Designing an antibody against Immunity protein 50

How can one antibody satisfy a surface that is partly greasy and partly polar? This site on Immunity protein 50, from a Pseudomonadota polymorphic toxin system, mixes hydrophobic side chains with backbone groups and charged residues. Burying the former is favorable, while burying the latter without partners has a cost.

Target sequence: MHFSTLLIHDATLSAIYVSWEAARCDIRLLPVGLPPHMLVFEGFTSIELPRRESWGPSSSVNSSAELKTGQFEIELQSGDTLRIEAAHWSFRPEVG

Starting antibody Fv: VH: QVQLVQSGAEVKKPGSSVKVSCKASGGSFSEALFGWVRQAPGQGLEWMGVISPVFGQTDYPQRFQGRVTITADESTATAYMELRSLRSDDTAVYYCARTIPEEISSGGYGYWGQGTLVTVSS VL: DIQMTQSPSSLSASVGDRVTITCRASDMIYNFLNWYQHKPGEAPKLLIYSASNLYTGVPSRFSGSGSGTDFTLTINNLQPEDFATYYCQQGKKFPLSFGGGTKVEIK

Predicted complex (target, then binder):
């Protein structure tokens, strides 16, 4: 499954959860017209999660891409860009 | 190989809606993105939106938000584009297009339907 | 949204010429830039994907170059079948967008 098939433009980012021991980064997204989802990165070797643009309470996704295999970029409409290097990703509804 | 076959030409009155179908054969329907592109007479290509069948997600330019709905039926391998509240300047050839399997991340459309002429006149 | 500025809007050329068409993005798109050929009455045809990769079945006289924001399509040894309109299209950020087109006409 290609990361490019994931269309999360205008999804609202509400939370990020990091498990250091599991090398797992979970991003909670509210996609347009769908229930909340978790975008999960497993086997991460690097995460950059800047939150410099504190004006406004919510962050919507501006664009997302896998620039190279295992190198992910999520650009927020605030101007911040999340960068994750990880082995695997998945996208599924947030349920228990 | 991948082939995209669209429904036939339509003549519509202003204020009505049109729904164009795009049946895909060959390749994996659910592991691709399907886009819709139109060209009005004397104009360039205009991107209208996209669907990801596997995730059930769509994206549209703001100018079409609220007027266009793109859907997909995996059981028939068919994508649909519905344009509502038609105006005379919606007269155009409407194309469906599919991403290339060689590089889906490119956002490039390697497979195109034959086009559907939609004419909006009173 | 990312605007694609394509130039020239039209050009006249002779069979055998080298033709160069440029495309500029209003924001960083890395190599997510595709080129199409479009003839009246036909669907567009993909020529180049990811800035420089020749699509299957496209003659080698077509080539693409550039990265970031500035991109070029080059047609060497122009042939009669190459008279068409050419479009660039960015694939980096939704909404996707096309350049305004370059019409290549016979001189």
């Amino acid at each position: 499954m290609h990361f490019s098939t994931l269309l999360i433009h205008d999804a609202t980012l509400s939370a990020i959860y990091v498990s250091w021991e599991a090398a797992r980064c979970d991003i909670r997204l509210l996609p347009v017209g769908l229930p909340p989802h978790m975008l999960v990165f497993e086997g991460f070797t690097s995460i950059e999660l800047p939150r410099r643009e504190s004006w406004g309470p919510s962050s919507s996704v501006n664009s997302s891409a896998e620039l190279k295999t295992g190198q992910f970029e999520i650009e927020l409409q605030s101007g911040d860009t999340l960068r994750i290097e990880a082995a695997h990703w998945s996208f599924r509804p947030e349920v228990g | 190989q991948v082939q995209l076959v669209q429904s036939g030409a339509e003549v519509k009155k202003p204020g009505s809606s049109v729904k164009v179908s795009c049946k895909a054969s060959g390749g994996s329907f659910s592991e691709a993105l399907f886009g819709w592109v139109r060209q009005a007479p004397g104009q360039g290509l205009e991107w209208m939106g996209v669907i990801s069948p596997v995730f059930g997600q769509t994206d549209y330019p703001q100018r079409f938000q609220g007027r266009v709905t793109i859907t997909a039926d995996e059981s028939t391998a068919t994508a649909y584009m519905e344009l509502r509240s038609l105006r005379s300047d919606d007269t155009a050839v409407y194309y469906c297009a599919r991403t290339i399997p060689e590089e889906i991340s490119s956002g490039g459309y390697g497979y195109w339907g034959q086009g559907t002429l939609v004419t909006v006149s009173s | 949204d990312i605007q694609m500025t394509q130039s020239p809007s039209s050009l006249s050329a002779s069979v055998g010429d080298r033709v160069t068409i440029t495309c500029r993005a209003s924001d960083m798109i890395y190599n997510f830039l595709n080129w199409y050929q479009h003839k009246p009455g036909e669907a567009p045809k993909l020529l180049i994907y990811s800035a420089s990769n020749l699509y299957t079945g496209v003659p080698s006289r077509f080539s693409g170059s550039g990265s970031g924001t500035d991109f070029t399509l080059t047609i060497n040894n122009l042939q009669p079948e190459d008279f068409a309109t050419y479009y660039c299209q960015q694939g980096k950020k939704f909404p996707l967008s096309f350049g305004g087109g370059t019409k290549v006409e016979i001189k």

H: marks the heavy chain and L: the light chain, each numbered sequentially; unprefixed residues belong to the target. Every structure and binding outcome here is computed, and none is measured. Each variant is made from, and compared with, the best design so far, called the parent.

1. What does H:Gly107→Arg + L:Phe94→Tyr do? Prediction: The pair is predicted to improve binding and becomes the parent. In CDR-H3, arginine hydrogen-bonds to the Ser64 backbone, where glycine had no steady contact. In CDR-L3, tyrosine keeps phenylalanine's packing against Leu7 and His9. The new bond may explain the gain, though neither change is tested alone.

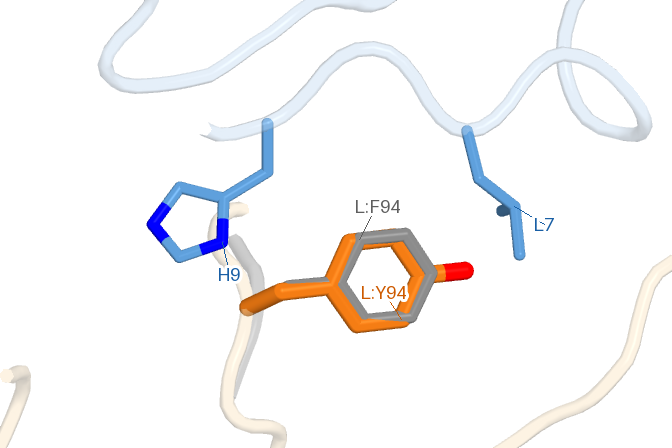
L:Phe94→Tyr beside Leu7 and His9, with the old side chain gray, the new one orange and target residues blue. Only one of the repeated predictions is pictured each time, with dashes for its possible hydrogen bonds; only those that persist from model to model count as bonds in the text.

2. How does H:Leu33→Phe fare in CDR-H1? Prediction: It is expected to impair binding greatly. Leucine rests against Thr5 and Leu7, whereas the phenylalanine variant yields no reliable complex. Both residues are hydrophobic, so the rigid ring's size or shape is the likely problem.

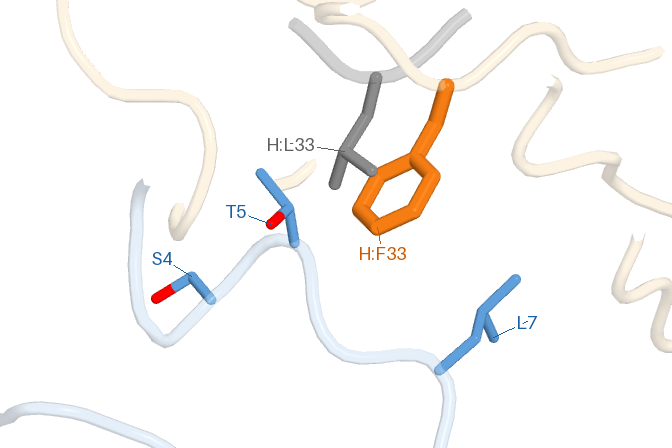
H:Leu33→Phe near Ser4, Thr5 and Leu7.

3. What follows from H:Gln57→Lys + L:Tyr30→Thr? Prediction: A large loss of binding is predicted, with no dependable placement of the antibody. The parent's CDR-H2 glutamine bonds to the Leu7 backbone and touches Leu7 and Leu34; its CDR-L1 tyrosine contacts Leu67 and hydrogen-bonds to Glu73. Lysine may put charge among leucines, while threonine may be too short.

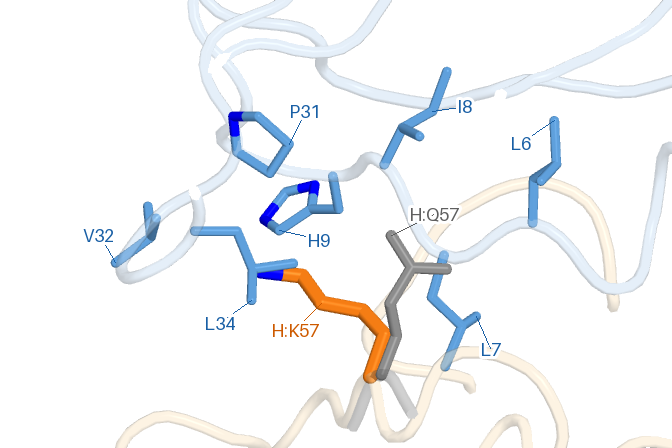
H:Gln57→Lys near Leu7, Pro31 and Leu34.

4. What about H:Asp59→Leu + L:Lys93→Thr? Prediction: Modelled binding improves, and both changes are kept. Aspartate's hydrogen bond to His9 gives way to leucine packing on Leu7. Threonine only grazes the target, where lysine bonded to Asn62 and touched Ser63. Elsewhere, L:Tyr94 gains a backbone hydrogen bond to His9, while L:Lys92 loses its Ser63 bond and L:Tyr30 its Glu73 packing. Hydrophobic cover for Leu7 may outweigh these losses.

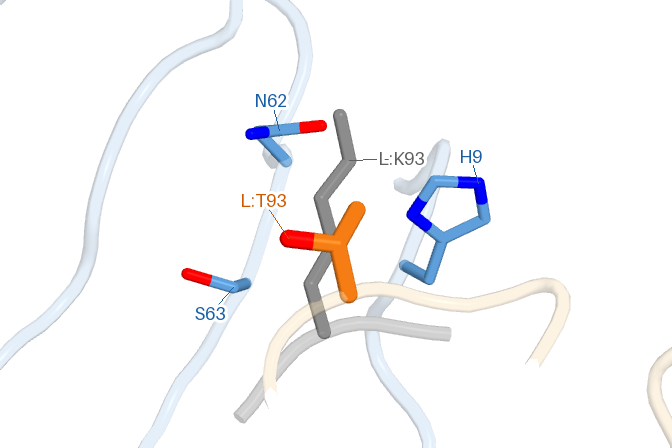
L:Lys93→Thr beside His9, Asn62 and Ser63.

5. How does H:Gln57→Met compare with the parent? Prediction: This single change is predicted to improve binding and is carried forward. Methionine gives up the bond to the Leu7 backbone but extends packing from Leu7 and Leu34 to Pro31 and Phe91. H:Leu59 also reaches His9, and L:Lys92 regains its Ser63 bond. A flexible, nonpolar chain seems to suit this hydrophobic cluster.

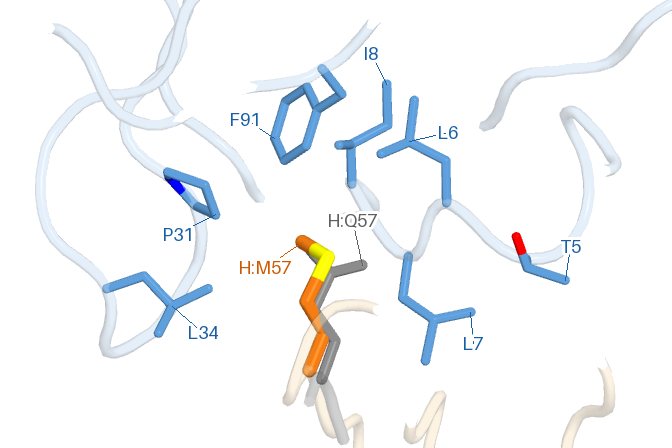
H:Gln57→Met among Leu7, Pro31, Leu34 and Phe91.

6. What is the effect of H:Ser52→Ala + H:Ser105→Lys? Prediction: Together they impair predicted binding. Alanine still touches Leu7 but lacks the hydroxyl that bonds to the Thr5 backbone. Lysine reaches His2, where serine only brushed Ser4, and new contacts join H:Arg107 to Ser4 and L:Tyr30 to Leu67. These additions may not repay the lost CDR-H2 bond.

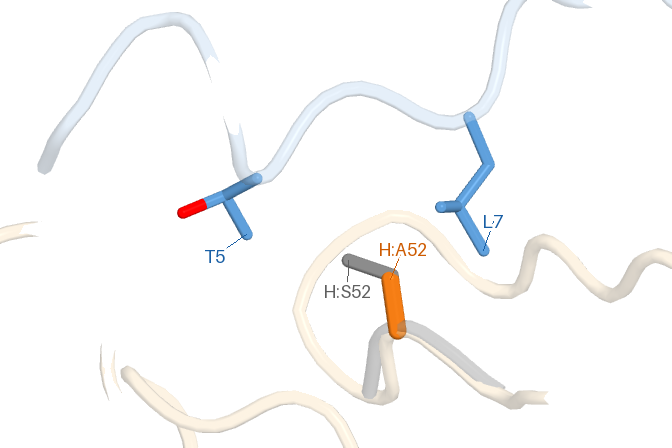
H:Ser52→Ala beside Thr5 and Leu7.

7. How does H:Ser52→Val + H:Ser105→Leu fare? Prediction: Binding is predicted to be severely impaired, and no trustworthy complex forms. Valine cannot reproduce serine's bond to Thr5, and its branching may crowd the backbone. Leucine replaces a serine that scarcely met the target, but it could also contribute.

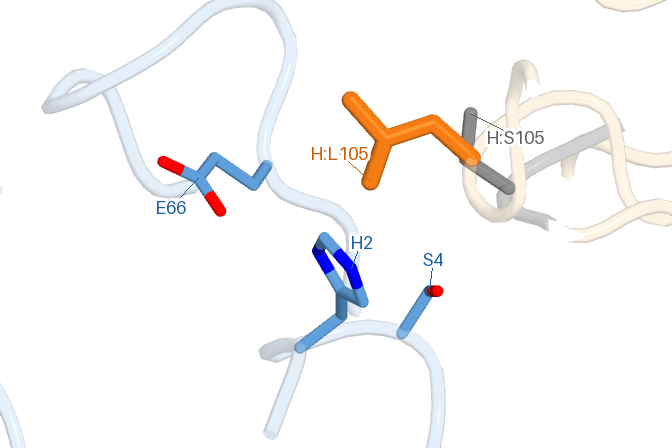
H:Ser105→Leu near His2, Ser4 and Glu66.

8. What happens with H:Met57→Trp + H:Arg107→His? Prediction: Computed binding falls sharply, leaving the antibody's position uncertain. Tryptophan may be too bulky for methionine's place among Leu7, Pro31, Leu34 and Phe91. Histidine may also fall short of the Ser64 backbone that arginine reaches.

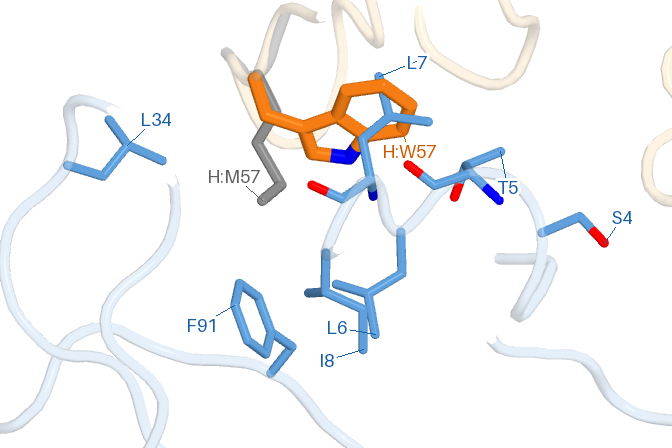
H:Met57→Trp, laid onto the parent's pose, near Leu7, Leu34 and Phe91.

9. What does H:Leu33→Tyr + H:Ser52→Asn do? Prediction: The pair is expected to impair binding heavily, with no credible docked structure. Both original residues meet Thr5 and Leu7, and both replacements are larger. Crowding is plausible, as with phenylalanine at H:33, even though asparagine can form hydrogen bonds.

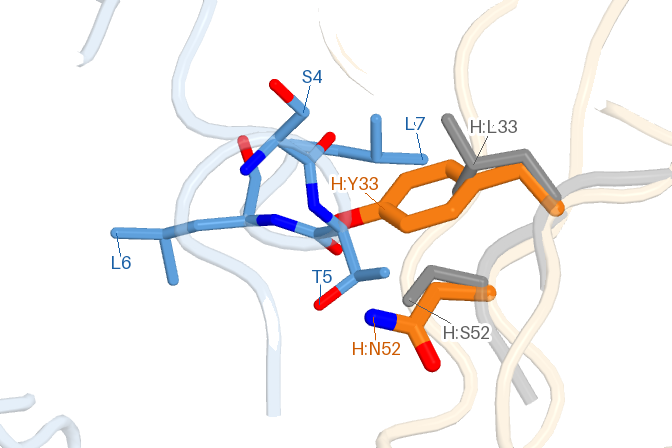
H:Leu33→Tyr + H:Ser52→Asn, laid onto the parent's pose, near Thr5 and Leu7.

10. What comes of H:Val54→His + L:Tyr30→Arg? Prediction: Predicted binding improves, making this variant the parent. Histidine preserves valine's contact with Met1, which H:Glu31 now touches too. The tyrosine had no steady contact left, whereas arginine lies against Leu67 and forms a salt bridge with Glu73. That pairing may drive the gain despite the like charge of nearby Arg83, although histidine's share is unknown.

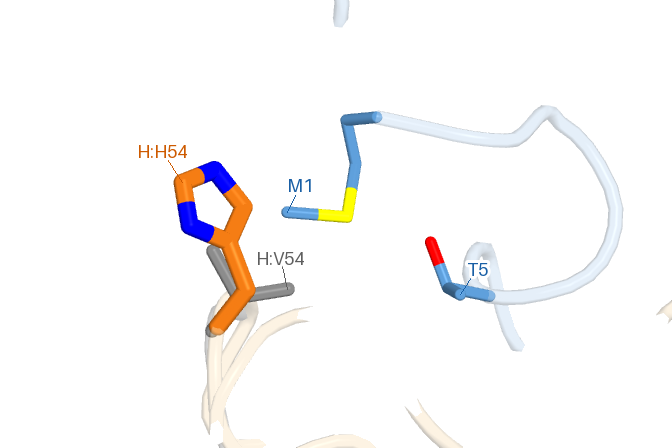
H:Val54→His beside Met1 and Thr5.

11. How does H:His54→Arg + H:Phe55→Ile compare? Prediction: The changes are predicted to impair binding substantially. Phenylalanine spans Met1, Thr5, Leu6, Trp89 and Phe91, while isoleucine retains only Leu6. Arginine still touches Met1, but H:Glu31 no longer does, and H:Met57 picks up Ile8. Losing the broad aromatic face is the likeliest cause.

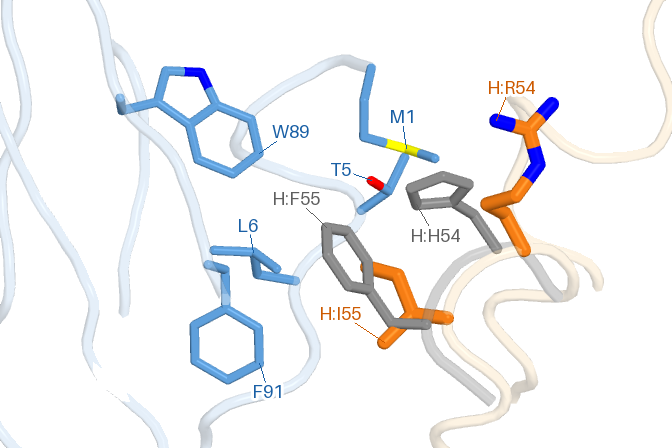
H:His54→Arg + H:Phe55→Ile near Met1, Thr5, Leu6, Trp89 and Phe91.

12. What about H:Val50→Leu + L:Lys92→Thr? Prediction: Modelled binding is much weaker. Leucine packs against Leu7, which valine hardly reached, and H:Ser105 bonds to Ser4. However, threonine makes no steady contact in place of lysine's salt bridge, which in this parent is with Glu75. L:Tyr94 also loses its backbone bond to His9. The lost polar links may matter more than the added packing.

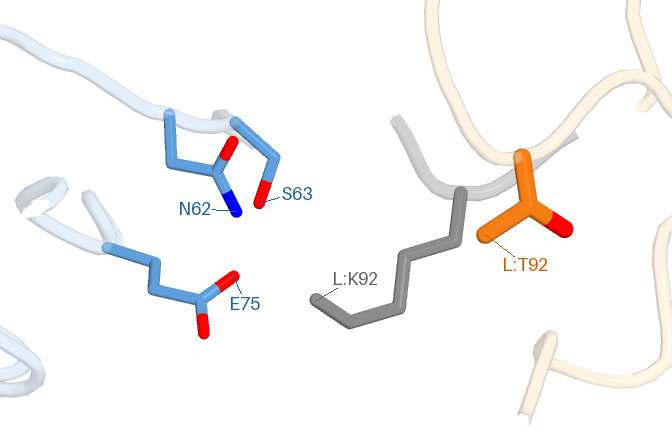
L:Lys92→Thr near Asn62, Ser63 and Glu75.

13. What follows from H:Leu33→Phe + L:Lys92→Asn? Prediction: Binding is expected to suffer greatly, and the complex cannot be placed reliably. Neutral asparagine cannot form the Glu75 salt bridge. Yet phenylalanine beside Thr5 and Leu7 was already disruptive alone in variant 2, so little can be concluded about L:92.

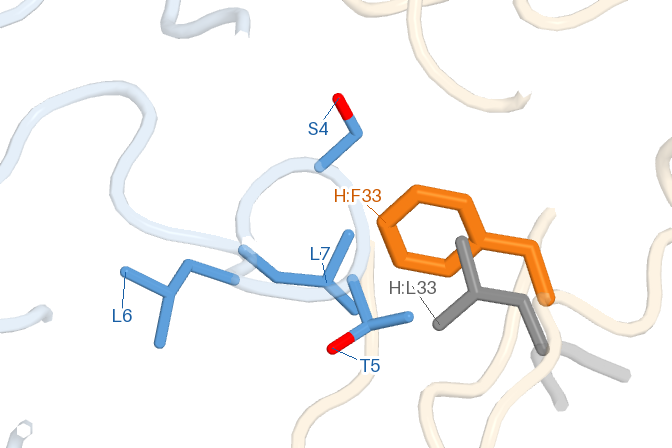
H:Leu33→Phe near Ser4, Thr5, Leu6 and Leu7.

14. What is the effect of H:Ile104→Asp + L:Tyr94→Arg? Prediction: This combination is predicted to impair binding. Aspartate barely reaches His2, against which isoleucine packed. Arginine keeps tyrosine's contacts with Leu7 and His9, including the backbone bond. H:Met57 gains Ile8, L:Phe32 gains Ala65, and L:Thr93 bonds to the Asn62 backbone. The contacts explain little, though replacing largely nonpolar groups with charges may be costly.

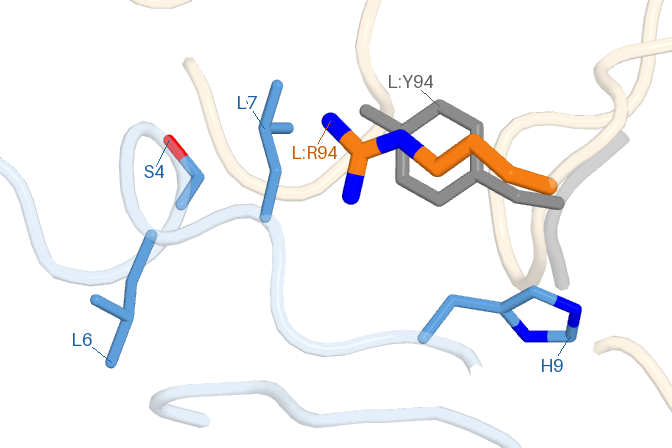
L:Tyr94→Arg beside Leu7 and His9.

15. How does H:Leu33→Arg + H:Arg107→Glu fare? Prediction: A steep decline in binding is predicted. Arginine at H:33 keeps the Thr5 and Leu7 contacts and adds hydrogen bonds to Ser4, while H:Met57 reaches Ile8. Glutamate loses the Ser64 backbone bond and only skims Ser4. Its carboxylate cannot donate a hydrogen bond, and burying charge beside Leu7 may cost further.

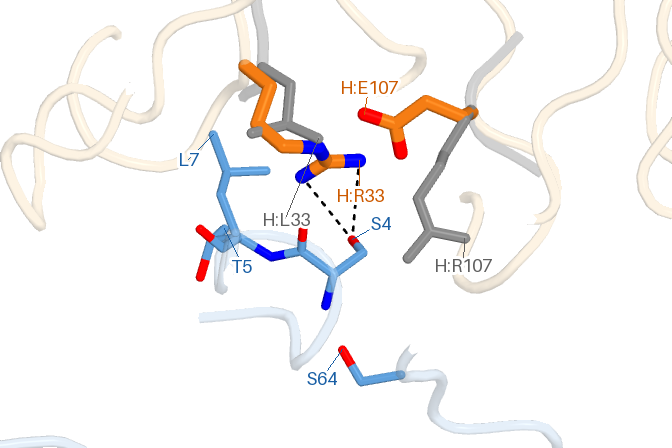
H:Leu33→Arg + H:Arg107→Glu near Ser4, Thr5, Leu7 and Ser64.

16. What does H:Ile51→Tyr + H:Ser52→Gly do? Prediction: Computed binding is strongly impaired. Tyrosine, like isoleucine, hardly touches Leu7, and glycine loses both the Thr5 bond and close Leu7 packing. CDR-H2 appears to shift: H:Pro53 meets Met1 and Thr5, and H:His54 meets Leu6, while H:Phe55 loses Met1 and Thr5. H:Glu31 also leaves Met1. Serine may help position this loop, though tyrosine could disturb it too.

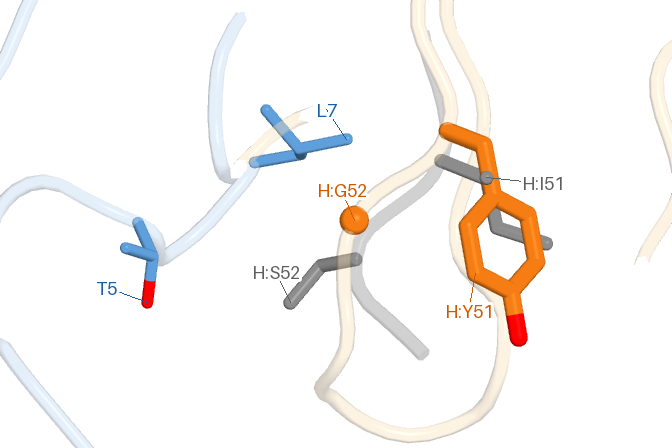
H:Ile51→Tyr + H:Ser52→Gly near Thr5 and Leu7.

The best design is variant 10, with a confidently modelled interface and much better predicted binding than the start. It carries H:Val54→His + H:Gln57→Met + H:Asp59→Leu + H:Gly107→Arg + L:Tyr30→Arg + L:Lys93→Thr + L:Phe94→Tyr.

Final sequence: VH: QVQLVQSGAEVKKPGSSVKVSCKASGGSFSEALFGWVRQAPGQGLEWMGVISPHFGMTLYPQRFQGRVTITADESTATAYMELRSLRSDDTAVYYCARTIPEEISSRGYGYWGQGTLVTVSS VL: DIQMTQSPSSLSASVGDRVTITCRASDMIRNFLNWYQHKPGEAPKLLIYSASNLYTGVPSRFSGSGSGTDFTLTINNLQPEDFATYYCQQGKTYPLSFGGGTKVEIK

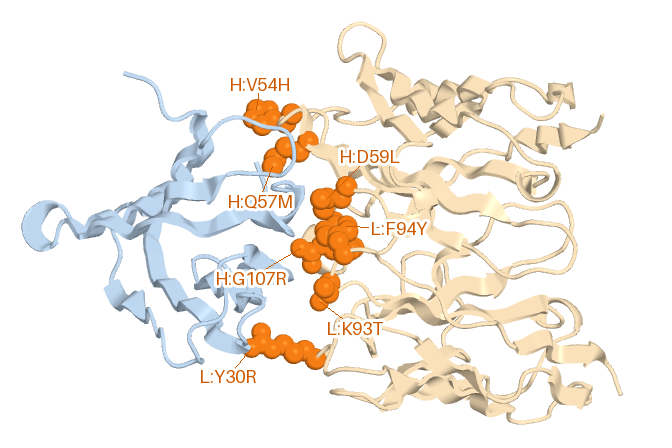
The final complex, with the target pale blue, the antibody pale orange and side chains that differ from the start as orange spheres.

What does this target want? The predictions favor closely fitted hydrophobic cover around Leu7: leucine at H:33 and H:59, flexible methionine at H:57 and tyrosine at L:94. They also favor phenylalanine at H:55, reaching Trp89 and Phe91, and isoleucine at H:104 against His2.

Among polar contacts, they favor a small serine at H:52 for the Thr5 backbone, arginine at H:107 for the Ser64 backbone, and positive side chains at L:30 and L:92 facing Glu73 and Glu75.

They disfavor rings at H:33, tryptophan at H:57, replacement of H:Ser52 or H:Phe55, and new charges beside Leu7. Only the benefit of H:Gln57→Met and the cost of H:Leu33→Phe are seen in isolation; the other preferences are inferred from paired changes.